Reshaping a minibinder against DNA polymerase subunit beta

The starting design was a 94-residue minibinder that laid its third and fourth helices against its target, DNA polymerase subunit beta from the TACK group. All structures and binding outcomes described here were computed, not measured.

Target sequence: MQRNIPEKIIKTIERLISELSKKYKIKEVYLFGSYAKGVWIKTSDIDLVVVSDDFEGIDFMTRLDIINRIIWEKRIRPFIEVIPLTPKELEEKKKYSAVIMDAKKYWIRIL

Starting binder sequence: ERRRRRRRYRAILRRRAEYLRRNRHEMTRRDLRRILEYLAEVVDDDGDEDDEDDDELDALRYLIFMIRMFFEDGDGDEEDFARRLARFIERALQ

Folding the sequences together gives this model.
Amino acid sequence: MQRNIPEKIIKTIERLISELSKKYKIKEVYLFGSYAKGVWIKTSDIDLVVVSDDFEGIDFMTRLDIINRIIWEKRIRPFIEVIPLTPKELEEKKKYSAVIMDAKKYWIRIL
Amino acid sequence: ERRRRRRRYRAILRRRAEYLRRNRHEMTRRDLRRILEYLAEVVDDDGDEDDEDDDELDALRYLIFMIRMFFEDGDGDEEDFARRLARFIERALQ
């Protein structure tokens, strides 16, 4: 458990993982962005990479729609920005995505 | 003032949803870039801590995120994406 992340934020992330686990076998979860860097303010979004083999065969935008519907319907707050990837896609993005290449330098493994 | 700001955000969201629905067949990446830039300015101007529980502000932030992810993905179809955004806005305004 990361001590520099507010407990409320950890609990919100755990709630999302619990809801996603009803549909997907979640393999890895990484926290990045303001909360991982320790530069958050009260209005900061929560940024996650969520990794599952079960995303295979589901196009990226459809993954986002499904996950964000869960977040809105279950009223999970603060709002969480989820980047849902397969393990293979994560390895590719570590090499070619500016967002992931930066985030991996400091991200915190939650799951 | 807070009430006025929330009404403004709802108006912005409604106009964006209508624009997306009406123009989805002609949507371009340049159009999406303009929407992203506009929304980013709206959110930056109003980044007040008092709005922490504002669903409308969260919806604006989500739109910014979705558009960024559309560009990061690179393979997305503009028409399909416009439809997805409009549906999200409609859910957020319920």

Helix 3 ran from target W72 and R77, across target F79 and L64, to target F60 and K93. Helix 4 lay alongside, meeting target M61, D65 and W72. Below, residues belong to the binder unless assigned to the target, and the parent is the best design at the time of each step.

The first step combined D55Y, R61H and A92F. D55 had rested on target W72 and formed a salt bridge with target R77, R61 had hydrogen-bonded to the backbone of target T43, and A92 had grazed target W72. With these mutations, binding was predicted to be poorer. Both new aromatic rings lay against target W72, but the salt bridge and hydrogen bond were gone, which probably outweighed the added packing.

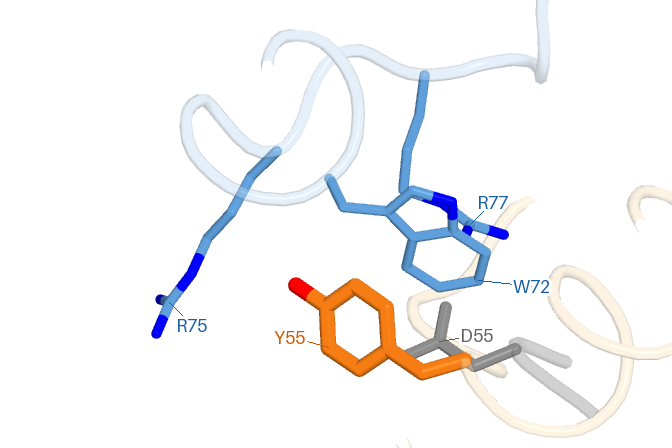
D55Y beside target W72, R75 and R77, with the old side chain gray, the new one orange and target residues blue. Throughout, dashed lines are the polar contacts of just the one model drawn; a bond that most other predictions lack is treated as absent in the text.

The next step paired Y62K with R91D. Y62, on helix 3, had touched target N68 and F79, while R91, on helix 4, sat near the like charge of target R69. The computed verdict was a loss. K62 kept the tyrosine's partners and D91 formed a salt bridge with target R69, but M66 left target L64. Matching the charges was apparently not enough.

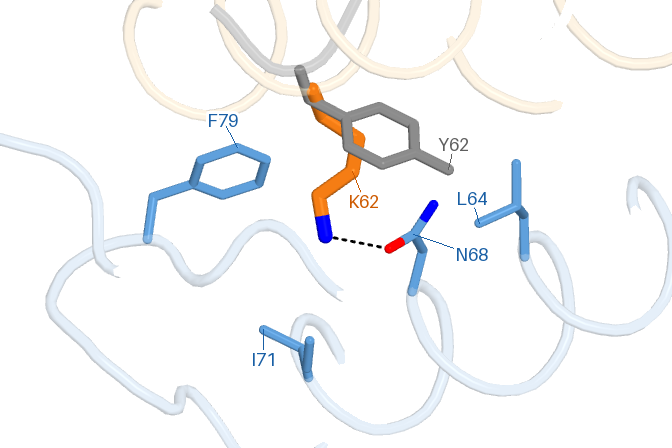
Y62K among target L64, N68, I71 and F79.

R61K, Y62Q and R91F then replaced the residues beside target T43, N68 and R69, respectively. In this variant, the binder's modelled hold was about unchanged, and the parent stayed. K61 paired with target D45, Q62 hydrogen-bonded to the backbone of target N68, and F91 lay against target W72 and E73. M66 again lost target L64, so gains and losses may have cancelled.

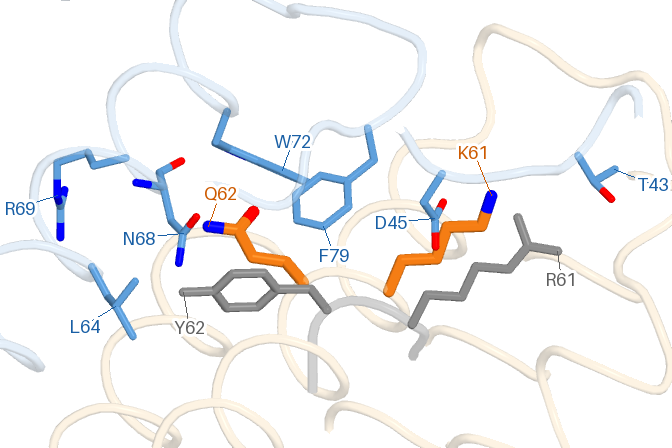
Y62Q and R61K with nearby target residues, including T43, D45, N68 and F79.

D55H and M69A altered opposite ends of helix 3, where D55 had paired with target R77 and M69 had nestled among target F60, L64 and I83. Predicted binding deteriorated sharply. H55 hydrogen-bonded to target R75 but lost the salt bridge, and A69 scarcely reached the hydrophobic patch. Removing methionine's long nonpolar chain was a plausible cause, although neither mutation was tested alone.

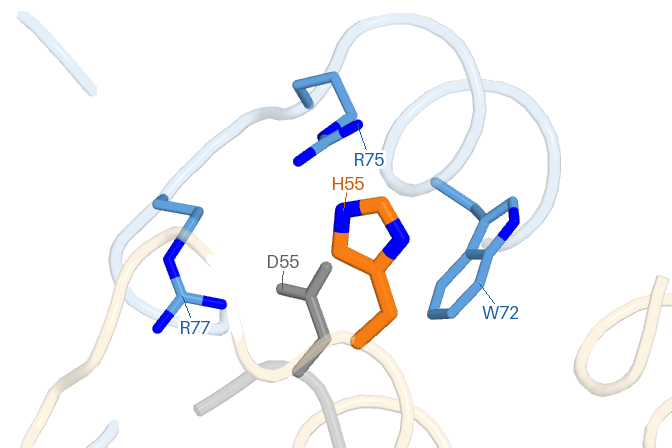
D55H next to target W72, R75 and R77.

The fifth step made F65I, M66F and E72S on helix 3. F65 had touched target L64 and E81, M66 had touched target L64, and E72 had made polar contacts with target K93 and S97. Binding was expected to be far poorer. The variant could not be placed reliably on the target, so no new contacts could explain the result.

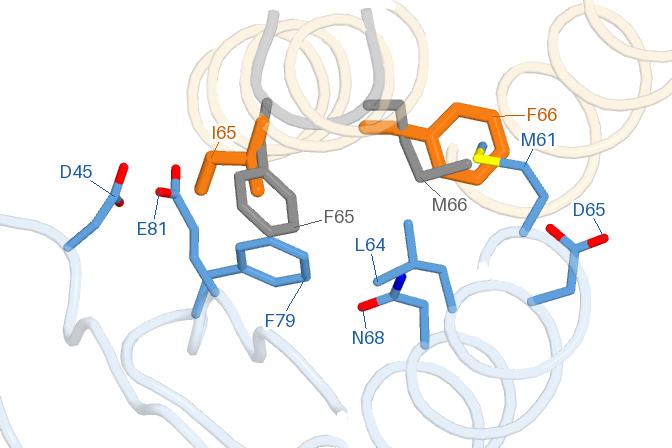
F65I and M66F, laid onto the earlier design's pose, near target M61, L64, F79 and E81.

F65N alone replaced the ring lying against target L64 and E81. The predicted verdict was a large loss. The binding position was again uncertain, but this time a single mutation was responsible. A small polar amide presumably could not replace a broad nonpolar ring in the middle of the interface.

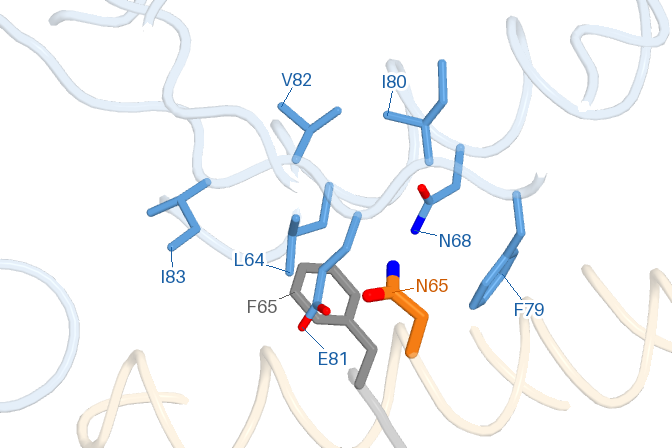
F65N with target residues including L64, F79, E81 and V82.

R84V changed a helix 4 arginine that had formed salt bridges with target D59 and D65, hydrogen-bonded to target T62 and leaned on target M61. The variant's computed hold was weaker. Of those partners, valine only touched target D65, suggesting that this acidic patch needed arginine's reach and positive charge.

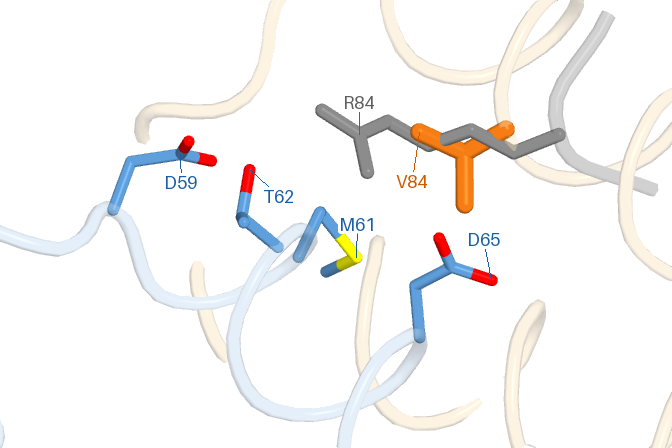
R84V facing target D59, M61, T62 and D65.

D73E lengthened a helix 3 side chain that had rested on target F60. The takeaway was that predicted binding improved. The glutamate kept that contact and added a salt bridge with target K93, probably because the extra methylene brought its carboxylate within range. This variant became the parent.

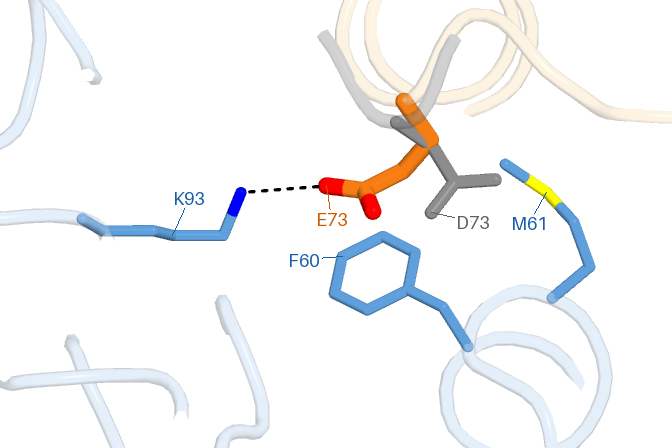
D73E beside target F60, M61 and K93.

The ninth step brought together D58V, Y62Q and R91F. D58, on helix 3, had paired with target R77, Y62 had touched target N68 and F79, and R91 had pressed against target R69. With these mutations, binding was predicted to be better, and all three were carried forward. V58 packed against target W72 and R77, Q62 bonded to the backbone of target N68, and F91 covered target R69, W72 and E73. F65 also gained target F79 and V82. More nonpolar packing around the tryptophan and less charge repulsion may have helped. Y62Q and R91F had been neutral alongside R61K, which hinted at a role for valine, but the parent had also changed since then.

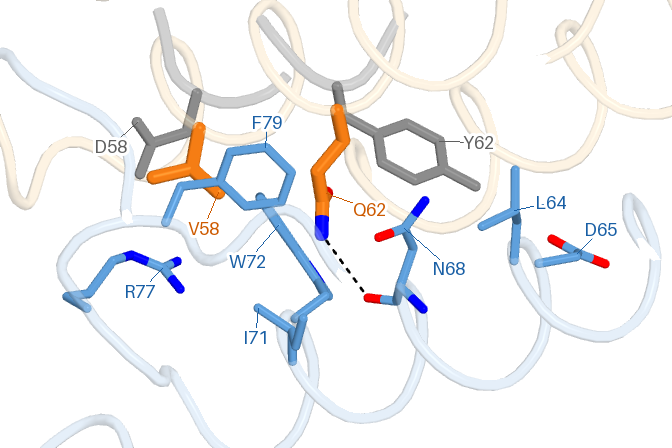
Y62Q and D58V with target residues including N68, W72, R77 and F79.

D53P, Q62S and E72I followed. Loop residue D53 had touched target R77, Q62 had engaged target N68 and F79, and E72 had hydrogen-bonded to target S97. The modelled verdict was a loss. Proline only brushed target R77, serine kept just target F79, and isoleucine found no lasting partner. The missing hydrogen bonds probably contributed.

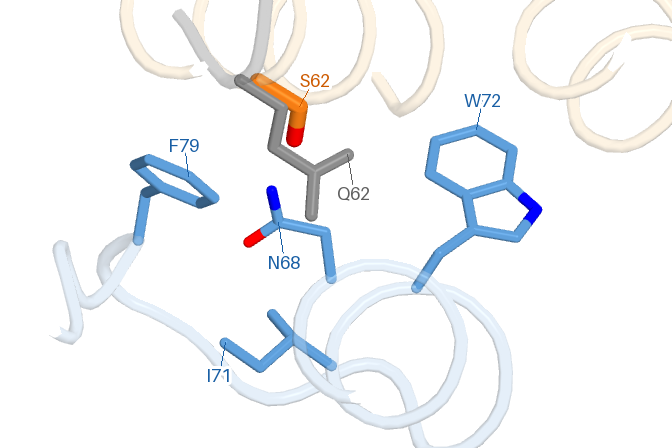
Q62S near target N68, I71, W72 and F79.

A59G and D80S changed a helix 3 alanine resting on target W72 and a helix 4 aspartate with no regular partner on the target. The predicted hold was essentially unchanged, and neither mutation was kept. Glycine hardly reached the tryptophan and serine stayed unengaged, suggesting that the old side chains had contributed little.

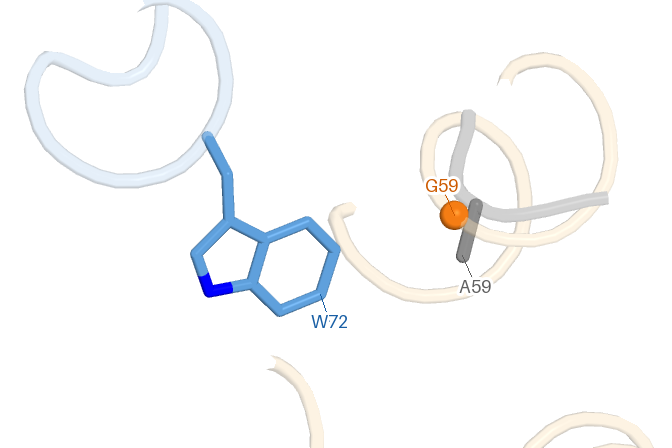
A59G beside target W72.

The twelfth step made D48I, R61S and E73N. In this parent, loop residue D48 grazed target T43, R61 paired with target D45, and the binder's E73 paired with target K93. Computed binding deteriorated. I48 made no stable contact, while S61 and N73 still touched target F79 and F60, respectively, but without the salt bridges. Those charge pairs probably mattered, though their shares could not be separated.

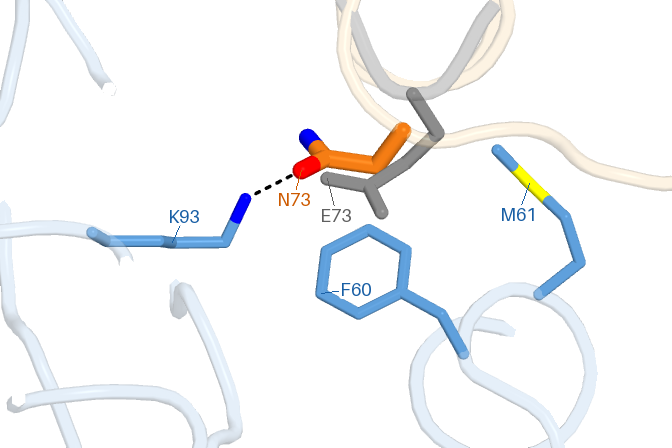
E73N with target F60, M61 and K93.

D48T and D55E came next. D48 had only skimmed target T43, whereas D55 now lay on target W72 and bridged to both target R75 and R77. With this pair, binding was expected to be poorer. T48 remained marginal, E55 lost the bridge to target R77, and F88 left target N68 and R69. The extra methylene that had helped at position 73 seemed to fit less well here.

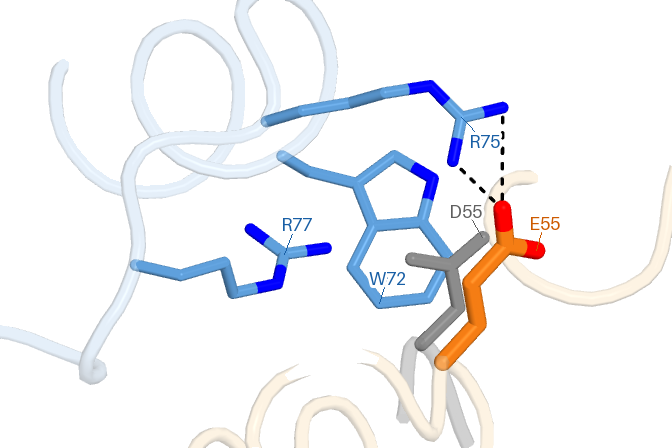
D55E among target W72, R75 and R77.

D55N and R61K altered the aspartate between target R75 and R77 and the arginine touching target D45 and F79. The computed verdict was a gain, and both mutations entered the parent. N55 gave up the salt bridges but hydrogen-bonded to target R77 and added a backbone hydrogen bond with target W72. K61 preserved arginine's contacts. Size and hydrogen-bond geometry may have mattered more than charge at position 55, although the lysine could also have contributed.

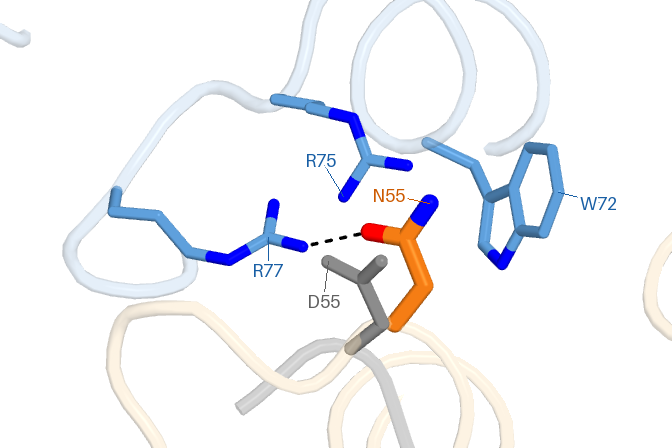
D55N among target W72, R75 and R77.

A59G and A92Q replaced two alanines near target W72, the first now only brushing it and the second resting against it. The variant's modelled hold was about the same, so the parent was retained. Both contacts looked much as before. R84 gained packing against target T62 while N55 lost its backbone hydrogen bond, perhaps an even exchange.

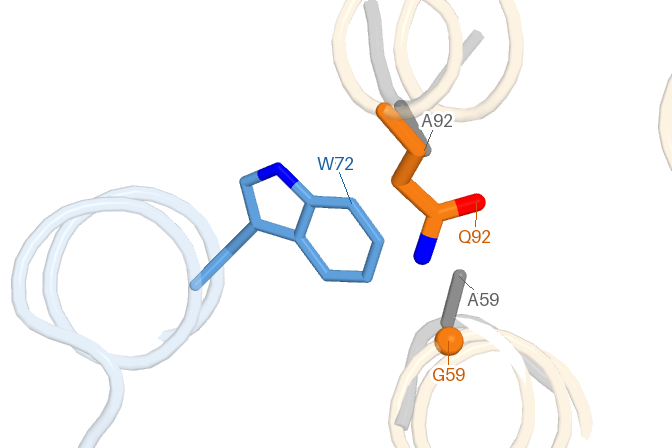
A92Q and A59G near target W72.

The sixteenth step combined E52L, V58L and F81D. Loop residue E52 had made a salt bridge with target K8 and a backbone hydrogen bond with target R77. V58 had touched that same arginine, and F81, on helix 4, had covered target M61. Predicted binding deteriorated greatly. L58 spread over target I71, W72, R77 and F79, but L52 disengaged and D81 scarcely met the methionine. Losing the loop's anchor and placing a charge beside a nonpolar residue probably overwhelmed any benefit from the leucine's packing.

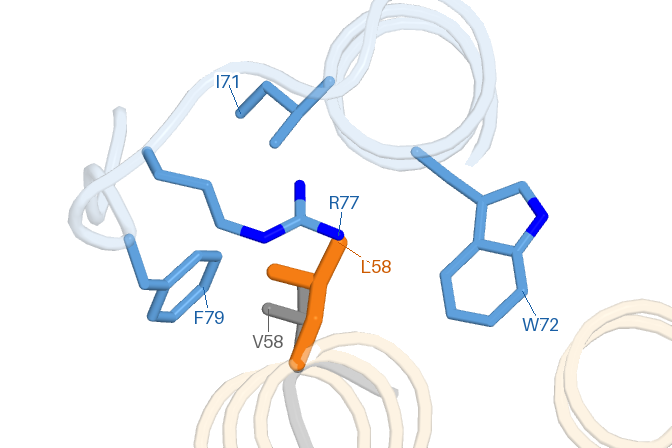
V58L with target I71, W72, R77 and F79.

Another step introduced N55H, R68F and F91M. N55 had hydrogen-bonded to target W72 and R77, R68 on helix 3 had paired with target E81, and F91 had covered target R69, W72 and E73. Binding was predicted to be poorer. H55 bonded to target R75 and R77 but lost the backbone bond, F68 traded the salt bridge for contact with target V99, and M91 missed target E73. F65 and F88 also lost packing, so the cost may have been spread across the interface.

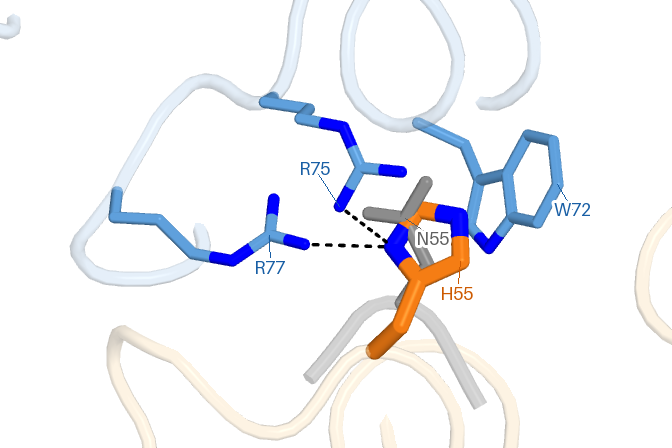
N55H beside target W72, R75 and R77.

The best design was therefore the one from the fourteenth step, carrying D55N, D58V, R61K, Y62Q, D73E and R91F. It was predicted to bind far better than the start, with a confidently modelled interface.

Final binder sequence: ERRRRRRRYRAILRRRAEYLRRNRHEMTRRDLRRILEYLAEVVDDDGDEDDEDDNELVALKQLIFMIRMFFEEGDGDEEDFARRLARFIEFALQ

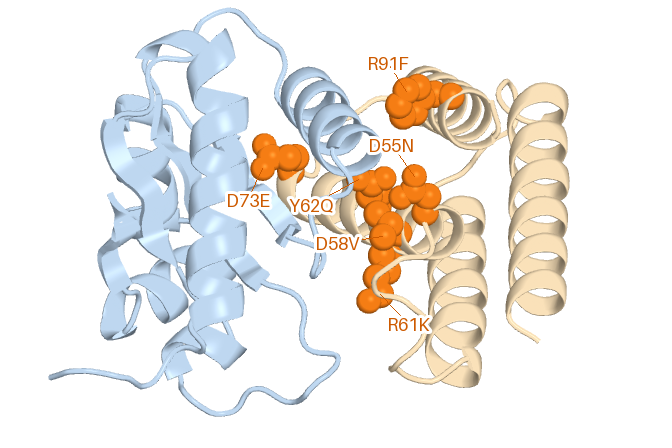
The whole final complex, with the target pale blue, the binder pale orange and side chains that differ from the start as orange spheres.

Overall, the predictions favored a nonpolar center, with F65 against target L64, F79 and V82, M69 against target F60, L64 and I83, and F81 on target M61. Around target N68, W72 and R77, they favored a compact hydrogen-bonding residue at 55, valine at 58, glutamine at 62 and an aromatic ring at 91. At the rim they favored complementary charges with enough reach: E52 for target K8, K61 for target D45, R68 for target E81, E73 for target K93 and R84 for target D59. Only the preferences at 65, 73 and 84 rested on single mutations; the others were inferred from combinations. The predictions argued against shrinking the central hydrophobic residues or making them polar, enlarging position 55, and stripping the rim of those salt bridges.